A glutamate on one helix of the target, a PadR family transcriptional regulator from Halobacteria, sits amid the starting nanobody's footprint, with two binder arginines and two hydrophobic side chains gathered around it.

Target: MAQADMTPRQTAPELTAFQRDLLFVIASVGPAKGTTVKGTLEDYYEGEINHGRLYPNLDTLVDSGLITKGQRDKRTNEYDLTARGESVLANRRAWESERLEGVSA

Starting nanobody: QVQLQESGGGLVQPGGSLRLSCAASGTISRYSLLGWYRQAPGKERELVASIFFFGRLRYAESVEGRFTISRDNVKNTLYLQMNSLKPEDTAMYYCRDDVTDSWGQGTQVTVSS

The two are predicted to dock like this:
Amino acid sequence: MAQADMTPRQTAPELTAFQRDLLFVIASVGPAKGTTVKGTLEDYYEGEINHGRLYPNLDTLVDSGLITKGQRDKRTNEYDLTARGESVLANRRAWESERLEGVSA
Amino acid sequence: QVQLQESGGGLVQPGGSLRLSCAASGTISRYSLLGWYRQAPGKERELVASIFFFGRLRYAESVEGRFTISRDNVKNTLYLQMNSLKPEDTAMYYCRDDVTDSWGQGTQVTVSS
């Protein structure tokens, strides 16, 4: 209780499924442009992801401290995971594995 | 519960090399974020290097190009190769598994002429 400012392990903030999918894509292809992230996720989805859905969600992930928005050059943004984003994904995967190990075993 | 044990620290001259090892007992998730951290007296603990799934590596700016993190999944061991050591690298070095929030006891590295 008294260790409020020490959170060495962070749980995911409230993420939508789309935002979590974006994190996994960025983990696998980052650092990458938004168009690369979009195209990679579209290969998984059976539909187009429009700019009005993609970029506000990327911005939310940036604002949450889970990804960075840098510049590859003056005209092109580049997205990559932060250390916090890596921790969130590692903990999510461990949690998923725990659920499935109980079922499989 | 993962138990972590560091080794390989010691006294070394500037410009020298050391290799730290972190032996893990128990199960480490293949998707875990493993890392080395260090703490000098009077300073906050800082990330030195980490290794994440998909082969993603992260290094503190101050050690990039000089230190190399690696993992041996067969031996269940995390390594930190430290080259071109400087007096400012002097610290207690800790191994961590982020998923279990497990820390080792630390191994002292002292770089001194």

All structures and binding changes here are computed predictions, not measurements. Numbering runs sequentially along each chain, without an antibody scheme. Each step makes its replacements in the template, the best binder so far.

## Step 1: positions 32 and 52

Q: Is Ser32Arg/Phe52Lys predicted to improve binding?

A: No, predicted binding is far worse, and the model cannot place the variant confidently. In the template, Ser32 of CDR1 grazes target Ala90, while Phe52 of CDR2 rests against target Glu86 and Ala90. Two long, charged side chains may be poorly suited to this close approach to the helix.

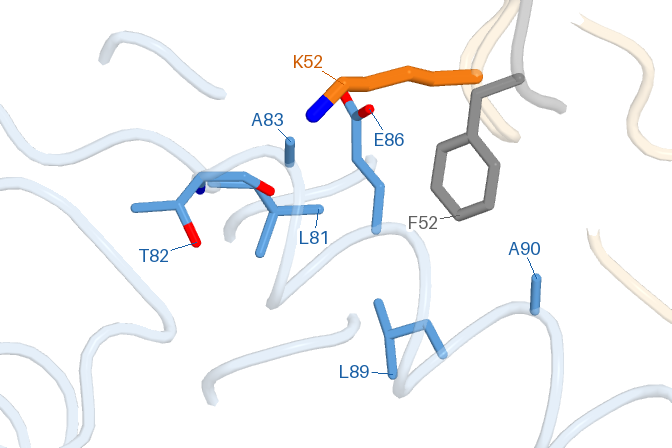
Phe52Lys overlaid on the template's pose near target Glu86, Leu89 and Ala90, with the old side chain gray, the new one orange and target residues blue. These views use one predicted model apiece and draw its polar contacts as dashes; some don't hold up in repeat predictions, and the text doesn't count them.

## Step 2: positions 52 and 96

Q: Is Phe52Asp/Arg96Phe worth synthesizing for tighter binding?

A: No, it is expected to bind far worse, with no reliable pose. Aspartate would put a negative charge beside target Glu86 and remove the ring's contact with Ala90. Arg96 in CDR3 has no stable target contact to lose, though it could still contribute.

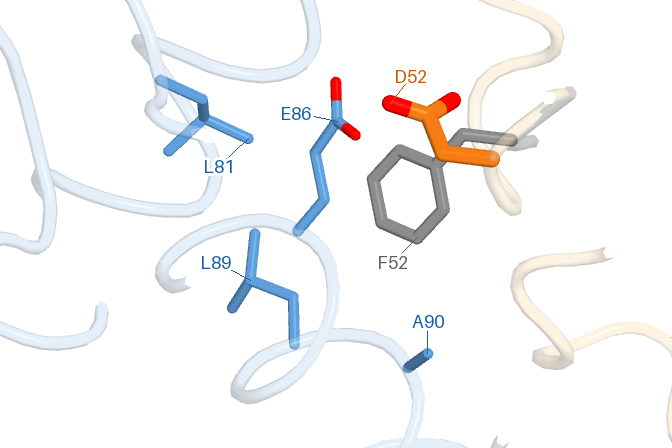
Phe52Asp overlaid on the template's pose near target Glu86, Leu89 and Ala90.

## Step 3: positions 58 and 101

Q: Before Arg58Tyr/Asp101Leu goes on the order sheet, does it hurt binding?

A: Yes, predicted binding suffers badly, and the pose becomes uncertain. Arg58 in CDR2 forms a salt bridge with target Glu86, hydrogen-bonds to the Leu81 backbone and lies against Thr82 and Ala83. Tyrosine cannot supply that charge, a likelier cost than disturbing the contact of CDR3's Asp101 with target Pro8.

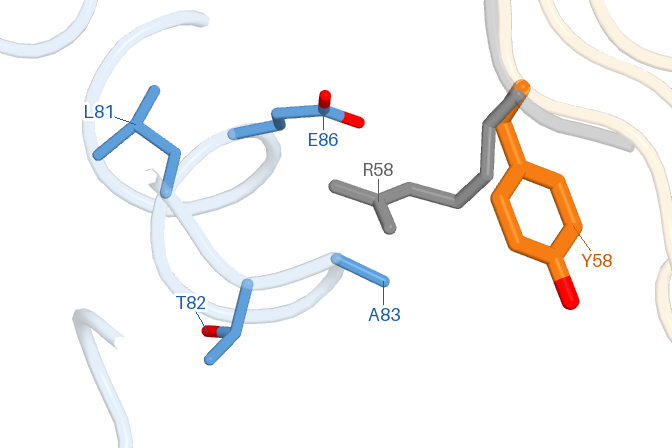
Arg58Tyr overlaid on the template's pose near target Leu81, Thr82, Ala83 and Glu86.

## Step 4: positions 52 and 99

Q: Would I regret ordering Phe52Asp/Val99Leu?

A: Probably; modelled binding gets much worse, and no dependable pose emerges. Aspartate again would face target Glu86. In CDR3, Val99 fits against target Ala90 and Ala94, where leucine may be too long. Both variants carrying Asp52 fare poorly, but neither tests it alone.

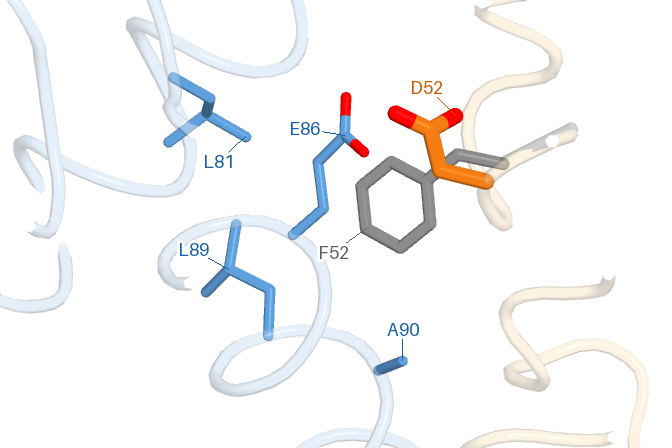
Phe52Asp overlaid on the template's pose beside target Leu81, Glu86 and Ala90.

## Step 5: positions 96 and 99

Q: Judge Arg96Val/Val99Met: does binding drop?

A: Yes, it is predicted to drop sharply, leaving no trustworthy pose. Only Val99 has steady target contacts, and the flat alanine patch it covers may prefer a compact side chain to flexible methionine. Removing Arg96 could also unsettle CDR3.

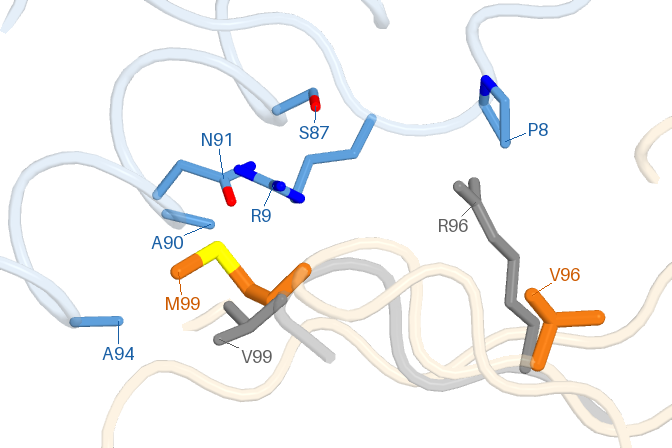
Arg96Val/Val99Met overlaid on the template's pose near target Arg9, Ala90, Asn91 and Ala94.

## Step 6: positions 31 and 54

Q: Is the effect of Tyr31Phe/Phe54Asn on affinity enhancing, neutral or detrimental?

A: Strongly enhancing, by prediction, and this becomes the template. In CDR1, Phe31 gives up tyrosine's hydrogen bond to target Arg93 but still lies against that residue and now reaches Ser97. In CDR2, Asn54 trades a ring's contact with target Ala27 for a hydrogen bond to its backbone. Binder Phe53 also settles onto target Ala90. A small polar group may suit the Ala27 edge, though the two replacements cannot be credited separately.

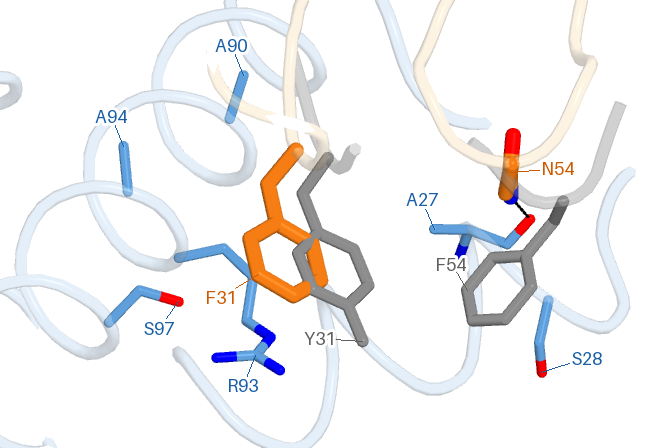
Tyr31Phe/Phe54Asn with target Ala27, Arg93 and Ser97.

## Step 7: positions 56 and 96

Q: Is Arg56Asn/Arg96Tyr predicted to improve binding?

A: No, it is predicted to bind far worse and cannot be placed with confidence. Arg56 in CDR2 makes salt bridges to target Asp80 and Glu86, hydrogen-bonds to the Leu81 backbone and touches Ala27. Asparagine lacks both its reach and its charge. In this template Arg96 lies near target Arg9, but any relief from that repulsion does not rescue the pair.

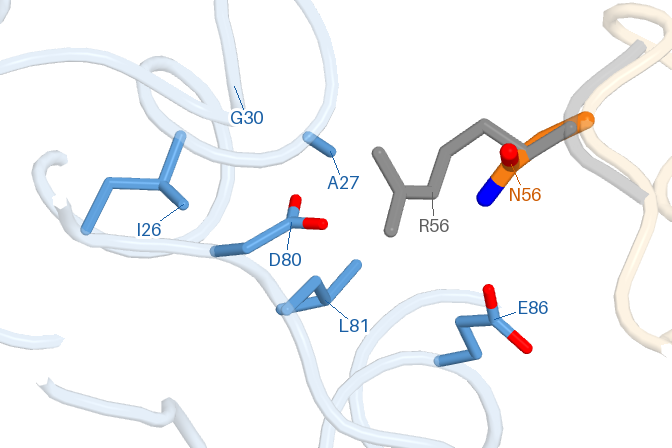
Arg56Asn overlaid on the template's pose near target Ala27, Asp80, Leu81 and Glu86.

## Step 8: positions 58 and 96

Q: Is Arg58Val/Arg96Asp worth synthesizing for tighter binding?

A: No, computed binding is much worse, with no convincing pose. Asp96 might in principle attract target Arg9, but valine cannot reproduce Arg58's salt bridge to target Glu86 or its hydrogen bond to Leu81. As in step 3, losing this arginine is a plausible cause.

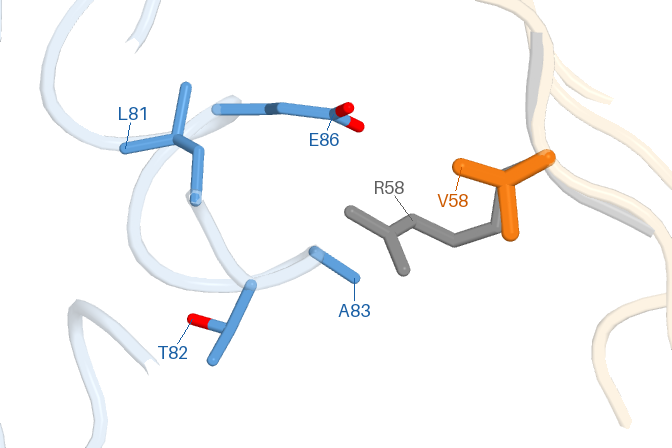
Arg58Val overlaid on the template's pose near target Leu81, Thr82, Ala83 and Glu86.

## Step 9: positions 31 and 98

Q: Before Phe31Glu/Asp98Asn goes on the order sheet, does it hurt binding?

A: Yes, predicted binding suffers, though less severely. Glu31 keeps contact with target Arg93 and adds a salt bridge, but loses Ser97. In CDR3, Asn98 retains aspartate's hydrogen bonds to target Ser87 and Asn91 without packing against Ser87. An exposed salt bridge may not repay the lost packing.

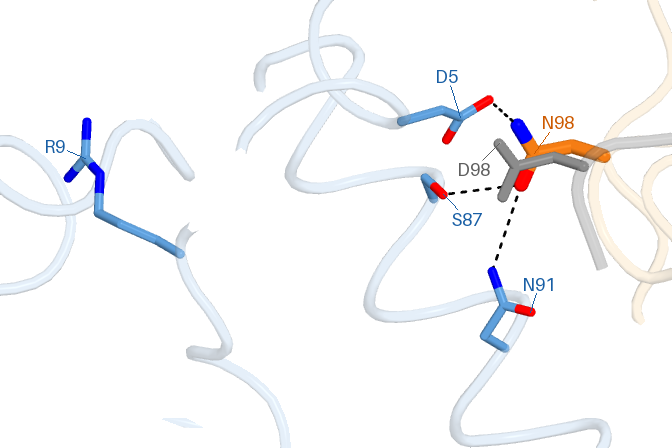
Asp98Asn with target Arg9, Ser87 and Asn91.

## Step 10: positions 52 and 56

Q: Would I regret ordering Phe52Tyr/Arg56Lys?

A: Probably; binding is expected to get far worse, and the pose is unresolved. Phe52 now lies against target Glu86, Leu89 and Ala90, where an added hydroxyl may not fit. Lysine keeps Arg56's charge but lacks the broad guanidinium group that links target Asp80, Glu86 and the Leu81 backbone.

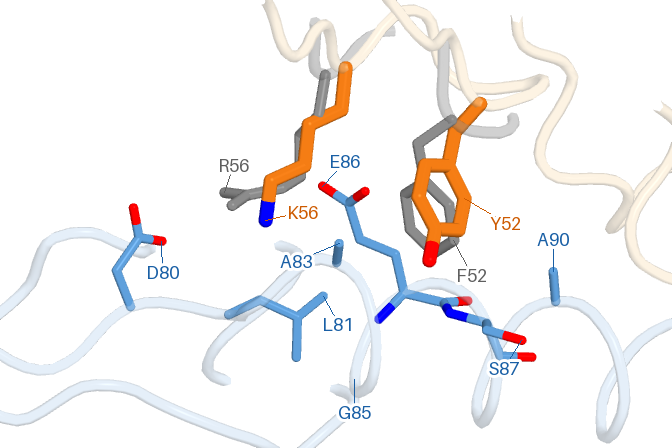
Phe52Tyr/Arg56Lys overlaid on the template's pose near target Asp80, Leu81, Glu86 and Ala90.

## Step 11: positions 53 and 98

Q: Judge Phe53Tyr/Asp98Tyr: does binding drop?

A: Yes, modelled binding falls steeply. Tyr53 in CDR2 keeps contact with target Arg93 but loses Ala90. Tyr98 touches target Met6 and forfeits the hydrogen bonds to Ser87 and Asn91. Binder Arg58 gains packing against target Glu86, apparently too little to offset the weakened hold on the helix.

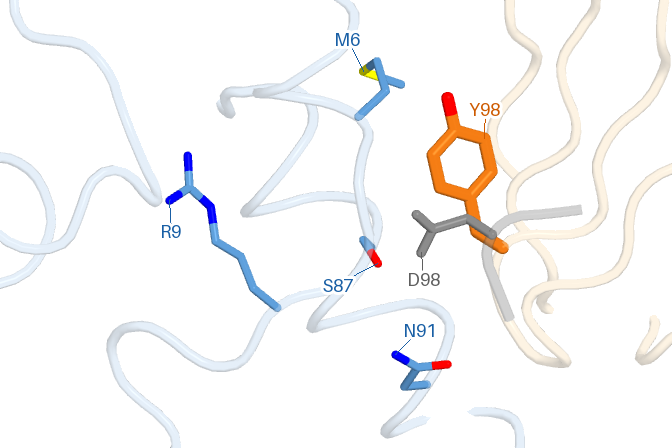
Asp98Tyr with target Met6, Ser87 and Asn91.

## Step 12: positions 52 and 100

Q: Is the effect of Phe52Leu/Thr100Ser on affinity enhancing, neutral or detrimental?

A: Enhancing, the model predicts, and this becomes the template. Leu52 touches only target Glu86, giving up Leu89 and Ala90, but other binder residues gain: Phe53 reaches target Leu89, Phe31 reaches Ala94 and Arg56 packs against Leu81. A smaller hydrophobic side chain may let them settle closer. CDR3 position 100 has no lasting target contact before or after, although an indirect effect remains possible.

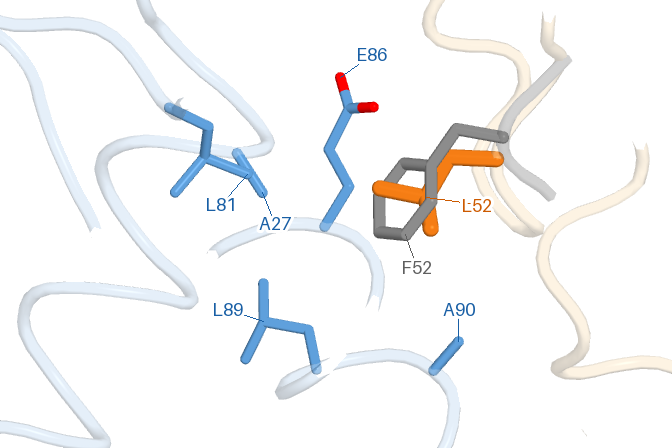
Phe52Leu with target Glu86, Leu89 and Ala90.

## Step 13: positions 50 and 98

Q: Is Ser50His/Asp98Leu predicted to improve binding?

A: No, predicted binding is far weaker, without a credible pose. Leucine cannot make Asp98's hydrogen bonds to target Ser87 and Asn91. Ser50 in CDR2 only brushes target Glu86, and histidine may crowd that already busy spot.

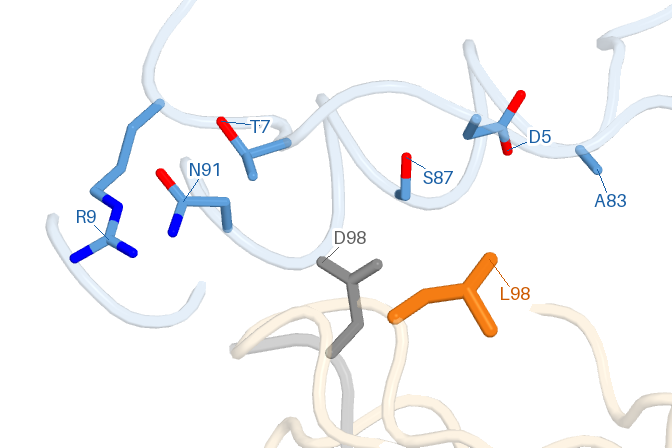
Asp98Leu with target Arg9, Ser87 and Asn91.

## Step 14: positions 29 and 96

Q: Is Ser29Met/Arg96Leu worth synthesizing for tighter binding?

A: No, it is expected to bind worse. Ser29 in CDR1 just grazes target Ala94, and neither new side chain holds a target contact, so direct contacts explain little. Elsewhere, binder Phe53 gains target Phe24, but Phe31, Arg58 and Asp98 lose packing against target Ala94, Thr82 and Ser87, respectively. The loops may have shifted.

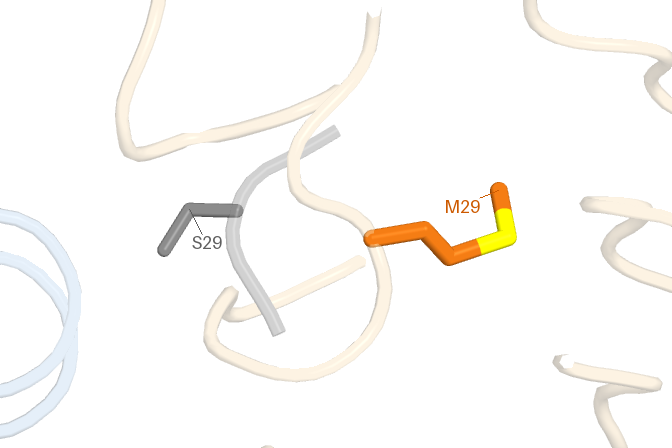
Ser29Met with the template overlaid on the new pose and no target residue close enough to draw.

## Step 15: positions 52 and 56

Q: Before Leu52Val/Arg56Gln goes on the order sheet, does it hurt binding?

A: Yes, computed binding suffers greatly, and no firm pose is found. Neutral glutamine cannot form Arg56's salt bridges to target Asp80 and Glu86. Valine may also be too short to maintain Leu52's contact with target Glu86.

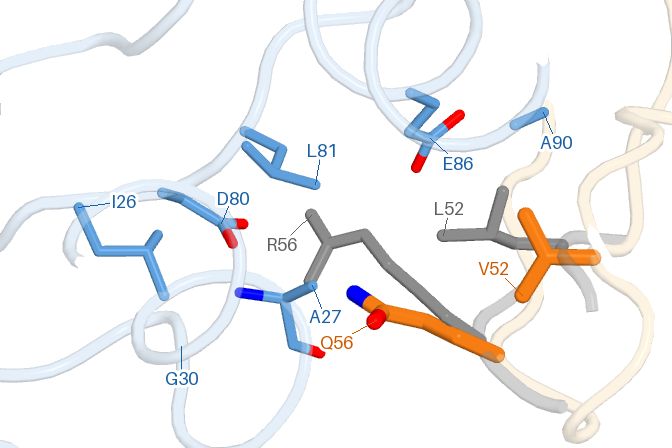
Leu52Val/Arg56Gln overlaid on the template's pose near target Asp80, Leu81 and Glu86.

## Step 16: positions 99 and 101

Q: Would I regret ordering Val99His/Asp101Trp?

A: Probably; predicted binding gets far worse. His99 hydrogen-bonds to target Arg9 and Glu98 and keeps Ala94, but abandons Ala90 and Asn91. Asp101 has no steady contact in this template, whereas Trp101 lies against target Thr7 and Pro8 and hydrogen-bonds to the Thr7 backbone. Binder Asp98 loses its packing on target Ser87. New contacts near the target's N-terminus seem a poor exchange for a snug fit on the helix.

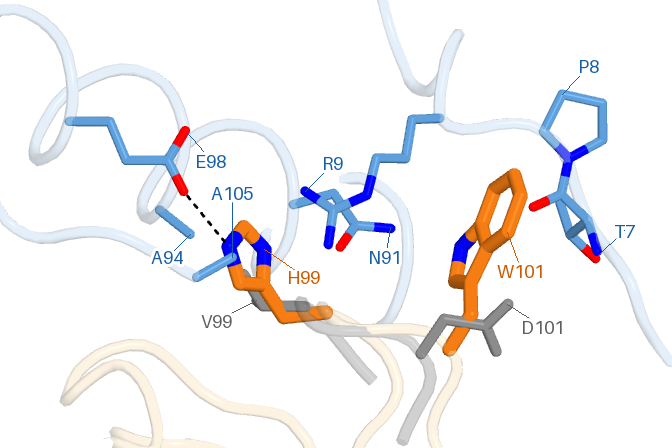
Val99His/Asp101Trp with target Thr7, Pro8, Arg9, Ala94 and Glu98.

## What the predictions favor

The best design comes from step 12 and carries Tyr31Phe/Phe52Leu/Phe54Asn/Thr100Ser. It is predicted to bind far better than the start, with moderate confidence in the interface.

Final nanobody: QVQLQESGGGLVQPGGSLRLSCAASGTISRFSLLGWYRQAPGKERELVASILFNGRLRYAESVEGRFTISRDNVKNTLYLQMNSLKPEDTAMYYCRDDVSDSWGQGTQVTVSS

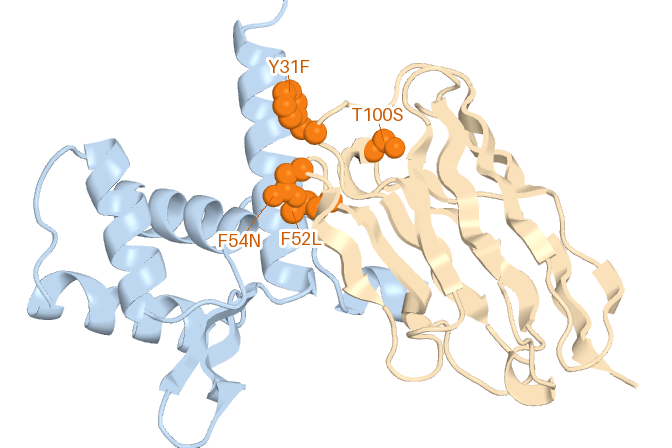
The final complex, target pale blue and binder pale orange, with side chains that differ from the start as orange spheres.

The predictions favor arginines at binder positions 56 and 58, both pairing with target Glu86 and bonding to the Leu81 backbone, with Arg56 also reaching Asp80. Along the target helix from Glu86 to Ser97, they favor a hydrophobic cover of binder Phe31, Leu33, Leu52, Phe53 and compact Val99. Binder Asp98 supplies hydrogen bonds to target Ser87 and Asn91, and Asn54 supplies one to the Ala27 backbone.

They disfavor replacing either interface arginine, putting charge at binder position 52, enlarging 98 or 99, and trading helix contacts for the target's N-terminal stretch. Every variant lacking binder Arg96 also fares worse, for reasons the contacts leave unclear. Because all replacements come in pairs, each single-position preference remains an inference.